Side-chain choices in a minibinder for a phage tail protein

How does a small protein grip an exposed beta strand lined with charged, polar and aromatic side chains? It has to satisfy the strand's backbone hydrogen bonds and accommodate those side chains, all in competition with water. Here the target is a phage tail protein from the Vibrio harveyi group, and the binder is an 81-residue miniprotein that lays its first strand along the target's strand and its helix alongside.

Target sequence: MRVMLCLGDFVFSPAKNTEYEKLSRRFKSGWQAQERMGQKPVKQLVSLPLETLTLSGTWFQATGVEALNTLRGMMTMPHTLTNNAGDNLGRWTIENVEENQDIILSDGEPMKVQFSIQLEEYS

Starting binder sequence: SNKIKSVHMEVSEMVQFNKKKNSAKLTVVIKVGDKEAERIQELKMKAMDDEFFEKVVEMMEKNMKLAKKKAMEMLDEELNQ

Structure prediction before any mutation:
């Protein structure tokens, strides 16, 4: 089974129709320097370093709605993030689940669900 | 008297997949204070199989590590002005 990423027991995979099209990873921190006469400045980390991961794409509505409901049910606790090689990437929380449904009324095309899932590193 | 200078640092990494081309575009952006640096790479292979995704993950981790190092260098320059 081709696996892109696992969040706990939830699998992101083309084989399960739960693939993502875009992955964004962000790391933020804040620093201060206290200047001292005749000495090098003292640098301090004043904001906790925070790494976030956003997964987004388009799923088919039936499978996509079920997958998003599963992910919403997982928002109450952190989960282990695992890559396709089985490497443990730490514990992550689901901080945001966005869902936009488009109703397609022409040509019998399947309805699509646009999703965005934001994860935050749990330390 | 002592002065306090605050500098915000952000490193962003994005991967966009293109199934038609079997490719991934990797973008890294570093923002430190008012300064910005950007790097773009592309991975293209014969198929988007397990090997493709393993390589993408490997590239992302290497790029993030190098980006954090570059960001710290930029931070040192900003705080020592």
């Amino acid at each position: 089974m081709r696996v892109m990423l696992c969040l706990g027991d939830f699998v992101f995979s083309p084989a399960k129709n739960t693939e993502y099209e875009k992955l964004s990873r962000r790391f933020k921190s804040g620093w201060q320097a206290q200047e001292r006469m005749g000495q090098k400045p003292v640098k301090q980390l004043v904001s906790l370093p925070l790494e976030t991961l956003t997964l987004s794409g388009t799923w088919f509505q039936a499978t996509g709605v079920e997958a998003l409901n599963t992910l919403r049910g997982m928002m109450t606790m952190p989960h282990t993030l695992t890559n396709n090689a089985g490497d443990n990437l730490g514990r992550w929380t689901i901080e945001n689940v966005e869902e936009n449904q488009d109703i397609i009324l022409s040509d019998g095309e399947p309805m699509k669900v646009q999703f965005s899932i934001q994860l935050e590193e749990y330390s | 008297s002592n002065k306090i200078k605050s500098v915000h640092m952000e490193v962003s990494e994005m991967v966009q997949f293109n199934k038609k081309k079997n490719s991934a575009k990797l973008t890294v952006v570093i923002k430190v204070g008012d300064k910005e640096a950007e790097r773009i790479q592309e991975l293209k292979m014969k198929a988007m199989d397990d090997e493709f995704f393993e390589k993408v993950v490997e590239m992302m981790e290497k790029n993030m590590k190098l980006a954090k190092k570059k960001a710290m260098e930029m931070l040192d320059e900003e705080l020592n002005q």

Every structure here is predicted, and every binding outcome is inferred from those predictions rather than measured. Each trial mutates the baseline, meaning the best design so far, and is compared with it.

Trial 1. Problem: Is mutating binder lysine 19 to arginine harmful or helpful? Solution: Harmful, the prediction suggests. Lys19 sits in a loop and forms a salt bridge with target Glu19. Arginine keeps the positive charge, yet the mutant cannot be placed reliably on the target. Its broader guanidinium group may fit less well, but there are no dependable contacts to confirm this. Lys19 stays.

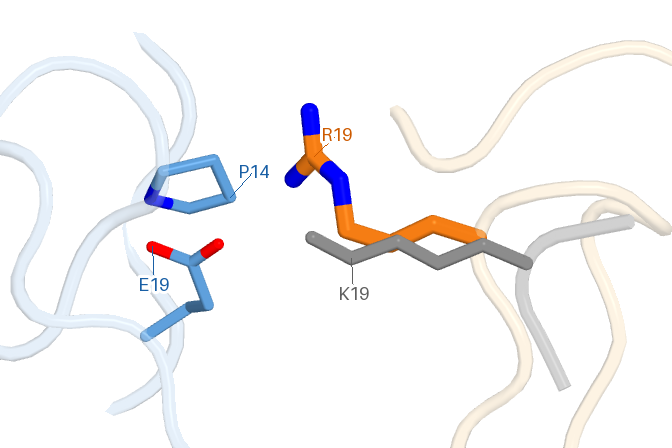
Binder lysine 19 to arginine, with the old side chain in gray, the new one in orange, and target Pro14 and Glu19 in blue. In every panel, a dashed line is a polar contact in that particular model; a bond that most other predictions lack is treated as absent in the text.

Trial 2. Problem: Categorise binder lysine 5 to histidine: affinity-enhancing, affinity-reducing, or affinity-neutral. Solution: Affinity-neutral, as modelled. Both residues pair with target Ala33 through a backbone hydrogen bond. That bond uses no side-chain atoms, which probably explains the tolerance at this strand position. Lys5 stays.

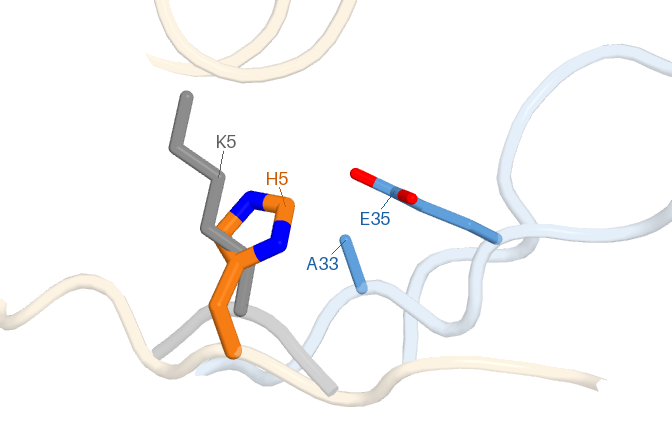
Binder lysine 5 to histidine, beside target Ala33 and Glu35.

Trial 3. Problem: Does methionine 14 to threonine give the binder better affinity than the baseline has? Solution: Yes, better predicted affinity. In the binder's strand, Met14 rests against target Lys22. Thr14 keeps that contact and also packs against target Ser24 and hydrogen-bonds to it, while binder Ser12 comes to rest on target Arg26. Threonine offers a hydroxyl and a branched shape that favors strands, and either may contribute. Thr14 joins the baseline.

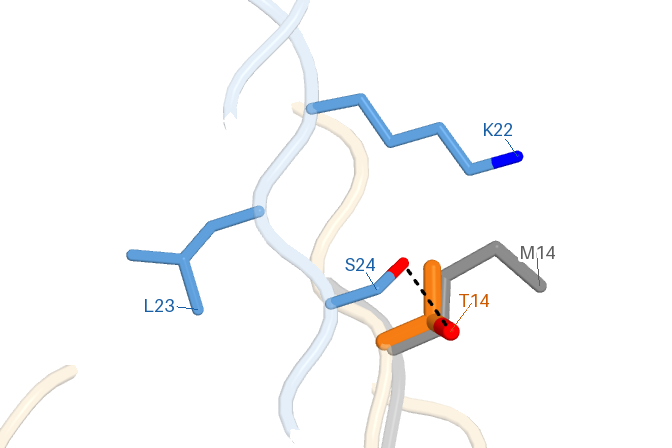
Binder methionine 14 to threonine, with target Lys22, Leu23 and Ser24.

Trial 4. Problem: Is binder valine 7 to leucine harmful or helpful? Solution: Neither, by prediction. This strand position keeps its backbone hydrogen bond to target Trp31, and leucine's extra carbon finds no new contact. Val7 stays.

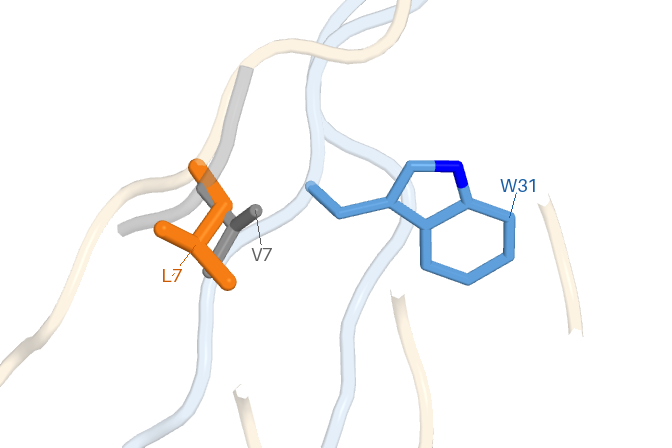
Binder valine 7 to leucine, next to target Trp31.

Trial 5. Problem: Is the pair of binder mutations glutamate 13 to serine and leucine 79 to alanine affinity-enhancing, affinity-reducing, or affinity-neutral? Solution: Strongly affinity-reducing, in the prediction. In the baseline, the backbone of strand residue Glu13 pairs with target Arg25, and helix residue Leu79 lies against target Ala33 and Lys43. The double mutant has no trustworthy modelled position on the target. Alanine may remove useful hydrophobic packing, and serine may unsettle the strand, but neither mutation is tested alone. Both are dropped.

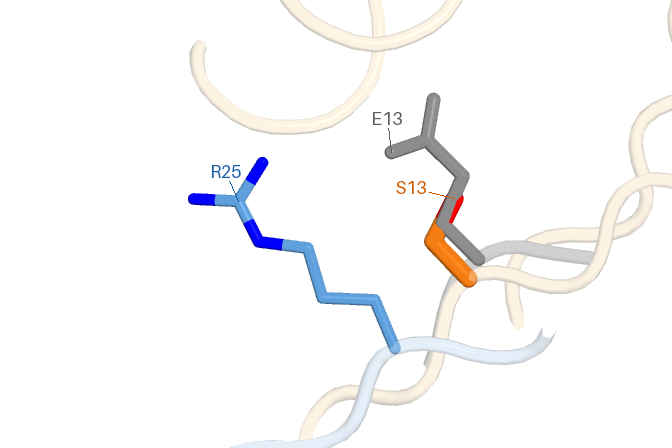
Binder glutamate 13 to serine, with target Arg25.

Trial 6. Problem: Does serine 6 to tyrosine give the binder better affinity than the baseline has? Solution: No, about equal computed affinity. Strand residue Ser6 hydrogen-bonds to target Gln32, whereas the tyrosine ring lies against target Gly30 and Val46. Trading a polar bond for packing seems to come out even. Ser6 stays.

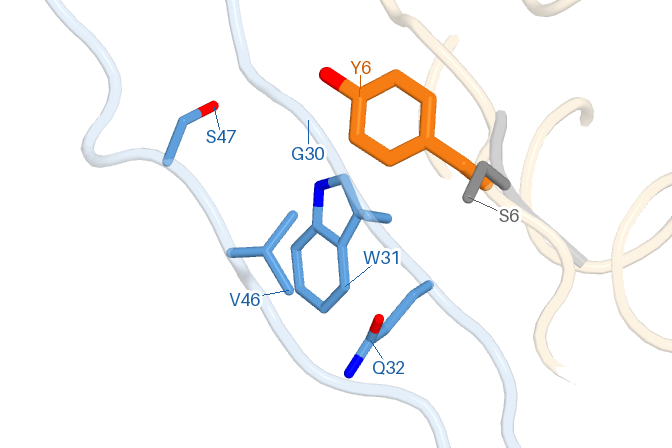
Binder serine 6 to tyrosine, near target Gly30, Gln32 and Val46.

Trial 7. Problem: Is binder histidine 8 to glutamate harmful or helpful? Solution: Helpful, according to the prediction. His8, in the strand, only grazes target Ser29, and Glu8 only grazes target Lys28 and Ser29. Elsewhere, binder Met9 gains packing against target Phe27, and binder Met48 gains a backbone hydrogen bond to target Arg2. A negative charge near Lys28 is plausibly favorable, although no salt bridge appears and the direct contacts explain little. Glu8 joins the baseline.

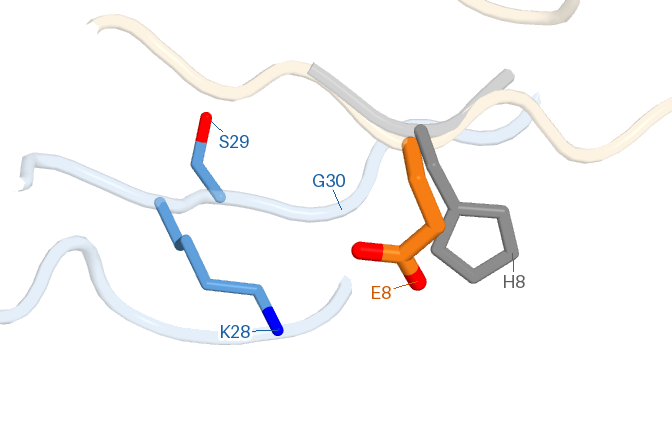
Binder histidine 8 to glutamate, with target Lys28, Ser29 and Gly30.

Trial 8. Problem: Categorise binder serine 1 to asparagine: does it enhance affinity, reduce it, or leave it alone? Solution: It is predicted to be affinity-neutral. At the binder's tip, serine brushes target Glu35, and asparagine brushes both Glu35 and Met37. Such glancing contacts probably count for little. Ser1 stays.

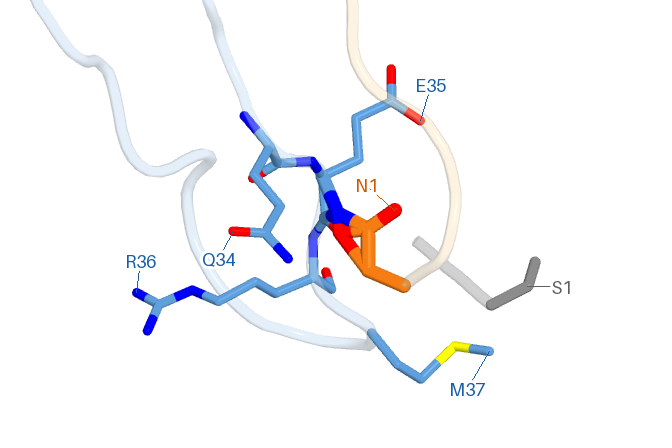
Binder serine 1 to asparagine, near target Gln34, Glu35, Arg36 and Met37.

Trial 9. Problem: Does methionine 9 to tryptophan improve the binder's affinity over the baseline? Solution: No, modelled affinity is about equal. The strand's backbone bond to target Ser29 persists, while side-chain packing moves from target Phe27 to Ser29 and Trp31. Binder Met64 picks up contact with Phe27, but two hydrogen bonds disappear: binder Ser6 to target Gln32, and binder Gln16 to the backbone of target Glu21. Gains and losses appear to cancel. Met9 stays.

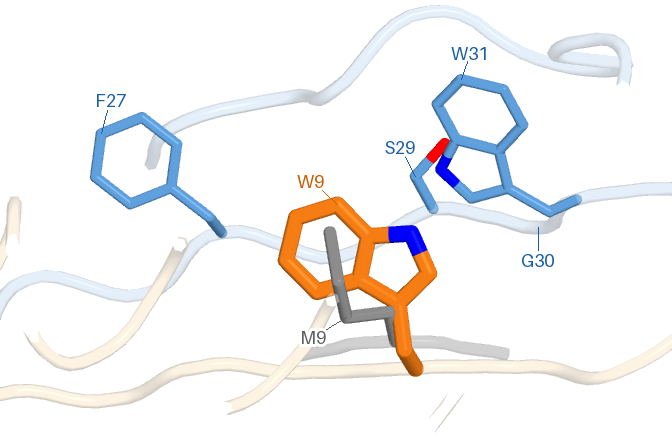
Binder methionine 9 to tryptophan, with target Phe27, Ser29 and Trp31.

Trial 10. Problem: Is binder valine 57 to aspartate harmful or helpful? Solution: Helpful, as computed. Helix residue Val57 scarcely reaches target Asn84. Asp57 sits against target Asn83 and hydrogen-bonds to the backbone of Asn84, which also gains a hydrogen bond with binder Asp50 and packing from binder Phe53. A carboxylate can accept hydrogen bonds where valine cannot, so it probably suits this polar patch better. That seems to outweigh binder Lys68 approaching the like-charged target Arg25, and the loss of the Met48 hydrogen bond and of packing by binder Ser12 and Lys19. Asp57 joins the baseline.

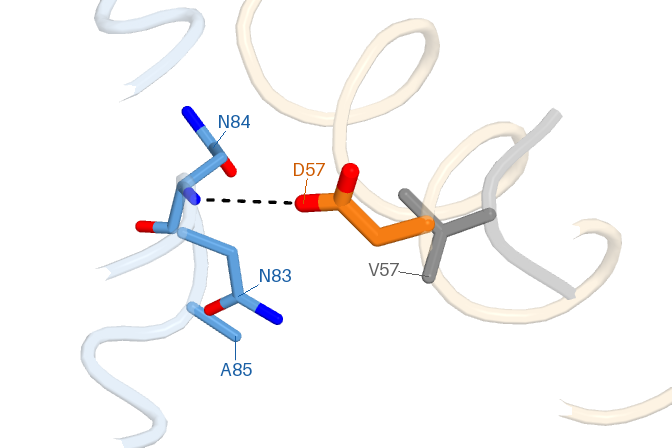
Binder valine 57 to aspartate, beside target Asn83, Asn84 and Ala85.

Trial 11. Problem: On this baseline, categorise binder serine 6 to tyrosine: affinity-enhancing, affinity-reducing, or affinity-neutral. Solution: Affinity-neutral, by prediction. Ser6 now only skims target Trp31 and Gln32, while Tyr6 both leans on Gln32 and hydrogen-bonds to it. The added contacts bring no clear benefit, perhaps because water serves these polar groups about as well. Ser6 stays.

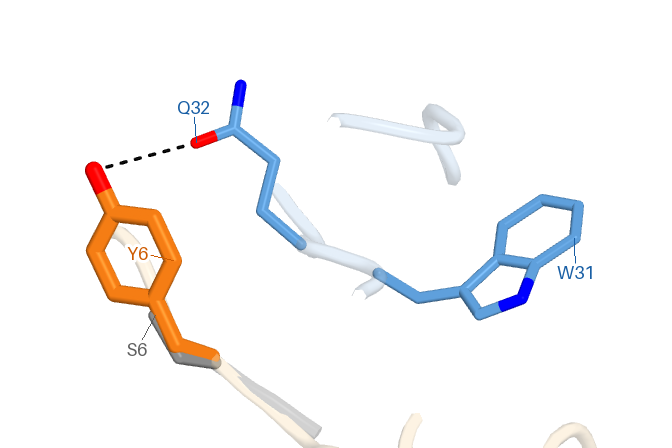
Binder serine 6 to tyrosine, with target Trp31 and Gln32.

Trial 12. Problem: Does isoleucine 4 to asparagine give the binder better affinity than the baseline has? Solution: No, about equal affinity is expected. Strand residue Ile4 packs against target Gln32, whereas Asn4 makes only faint contact with target Gln32, Ala33 and Gln34. Binder Asn2 also loses its packing against Gln34, and binder Lys68 moves away from target Arg25. Either the lost packing matters little or reduced repulsion offsets it. Ile4 stays.

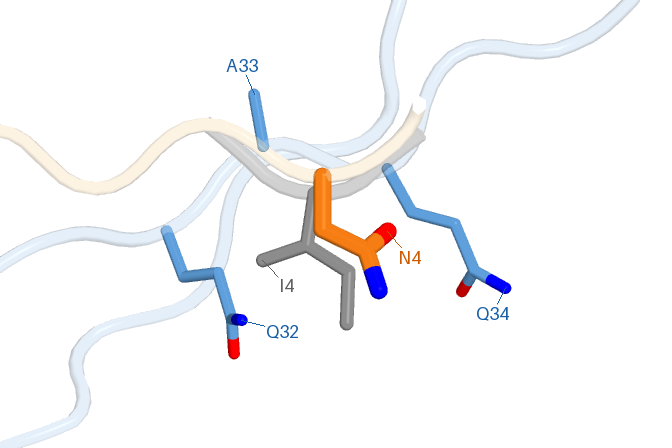
Binder isoleucine 4 to asparagine, alongside target Gln32, Ala33 and Gln34.

Trial 13. Problem: Are binder lysine 3 to leucine and glutamine 16 to arginine, made together, harmful or helpful? Solution: Helpful, the prediction indicates. Both positions lie in the strand. Leu3 keeps the backbone bond to target Glu35 but loses lysine's packing against it. Arg16 rests on target Lys22 as glutamine does, but gives up a hydrogen bond to the backbone of target Glu21 and brings two positive charges close. Binder Phe53 gains contact with target Arg2. These contacts do not readily explain the gain, and this trial alone cannot assign it to either mutation. Both join the baseline.

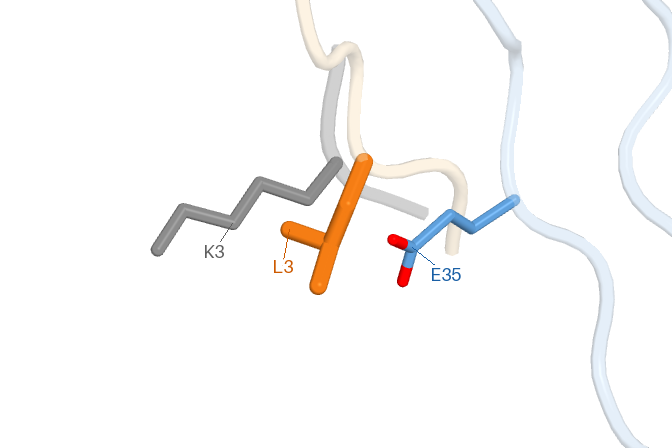
Binder lysine 3 to leucine, next to target Glu35.

Trial 14. Problem: Is returning binder leucine 3 to lysine affinity-enhancing, affinity-reducing, or affinity-neutral? Solution: Affinity-neutral, as computed. The backbone bond to target Glu35 holds with either residue. Because this variant retains Arg16 and fares about as well, the previous gain probably comes from Arg16. Leu3 stays.

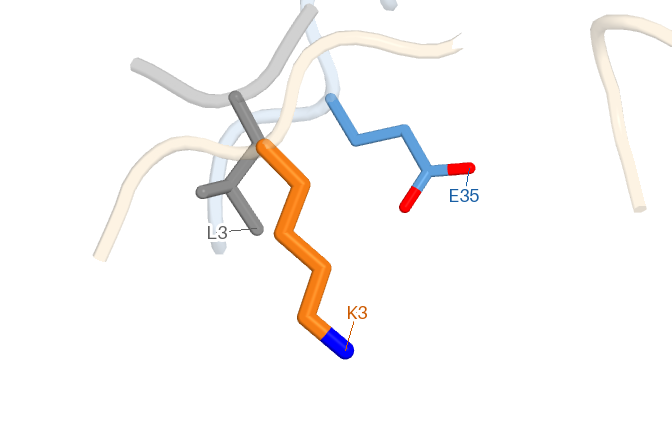
Binder leucine 3 to lysine, next to target Glu35.

Trial 15. Problem: Does serine 12 to glutamate raise the binder's affinity above the baseline's? Solution: No, predicted affinity is about equal. Strand residue Ser12 hardly meets target Arg25 and Arg26. The longer Glu12 lies against Arg26 and hydrogen-bonds to target Ser24, but binder Thr14 loses its own bond to that serine. One partner seems simply to replace another. Ser12 stays.

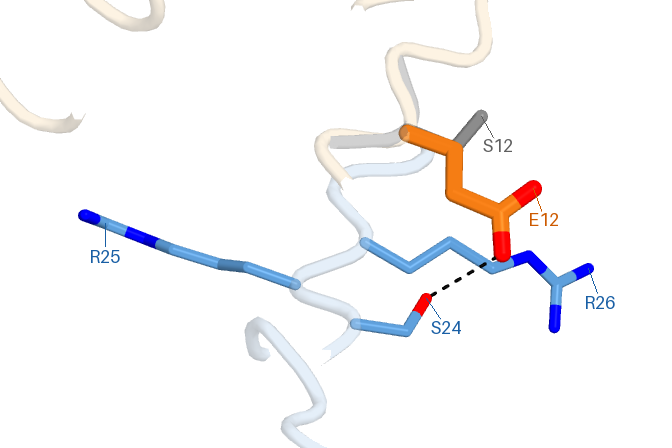
Binder serine 12 to glutamate, with target Ser24, Arg25 and Arg26.

Trial 16. Problem: With Leu3 and Arg16 in the binder, is serine 6 to tyrosine harmful or helpful? Solution: Neither, as modelled. Serine's light contact with target Trp31 and Gln32 gives way to tyrosine packing against target Val46. The ring's partners vary from one baseline to another, which suggests that it has no well-defined pocket. Ser6 stays.

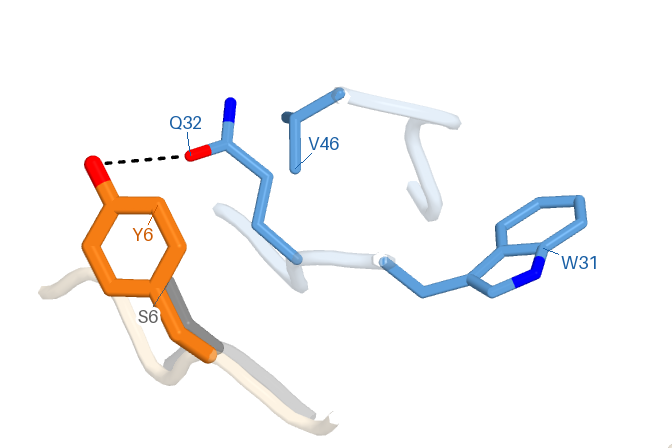
Binder serine 6 to tyrosine, near target Trp31, Gln32 and Val46.

Trial 17. Problem: Categorise binder glutamate 10 to aspartate together with methionine 60 to tyrosine: affinity-enhancing, affinity-reducing, or affinity-neutral. Solution: Affinity-neutral, in the prediction. In the strand, Asp10 preserves the salt bridge to target Arg26 while its packing shifts from Arg26 to target Lys28. In the helix, Tyr60 keeps methionine's contact with target Leu23, adds one with target Arg25 and hydrogen-bonds to that residue's backbone. Binder Ser12, Thr14 and Val15 also gain packing. The contacts do not explain why this fuller interface fares no better, and the mutations' separate effects are unknown. Neither is kept.

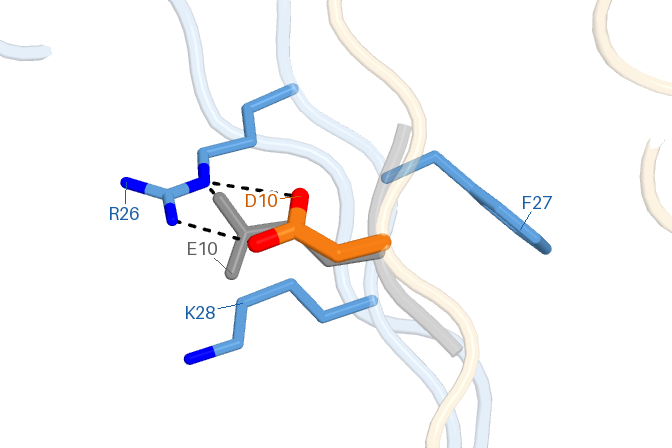
Binder glutamate 10 to aspartate, with target Arg26, Phe27 and Lys28.

The best design overall is the one from trial 13, which is predicted to bind far better than the start. It carries lysine 3 to leucine, histidine 8 to glutamate, methionine 14 to threonine, glutamine 16 to arginine and valine 57 to aspartate.

Final binder sequence: SNLIKSVEMEVSETVRFNKKKNSAKLTVVIKVGDKEAERIQELKMKAMDDEFFEKVDEMMEKNMKLAKKKAMEMLDEELNQ

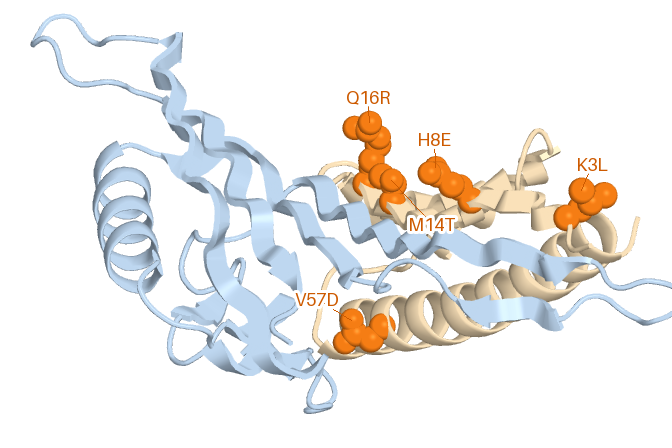
The whole final complex, with the target in pale blue, the binder in pale orange and the side chains that differ from the start as orange spheres.

What does this target want from a binder? The predictions favor a long strand whose odd-numbered residues from 3 to 17 pair with the target's backbone from Glu35 back to Glu21. Hydrophobic side chains accompany that pairing: binder Phe17 and Phe53 on target Met4, Met60 on target Leu23, Met72 and Leu75 on target Trp31, and Leu79 on target Ala33 and Lys43. Salt bridges link binder Glu10, Lys19, Lys68 and Asp76 to target Arg26, Glu19, Glu51 and Lys43, respectively.

Within that frame, the predictions favor glutamate at binder position 8 near target Lys28, threonine at 14 beside target Ser24, aspartate at 57 against target Asn83 and Asn84, and probably arginine at 16. They are largely indifferent to the mutations tried at positions 1, 3 to 7, 9 and 12, even where these add bulk or contacts. They argue against replacing binder Lys19 with arginine, and most strongly against shortening binder Glu13 to serine and Leu79 to alanine together.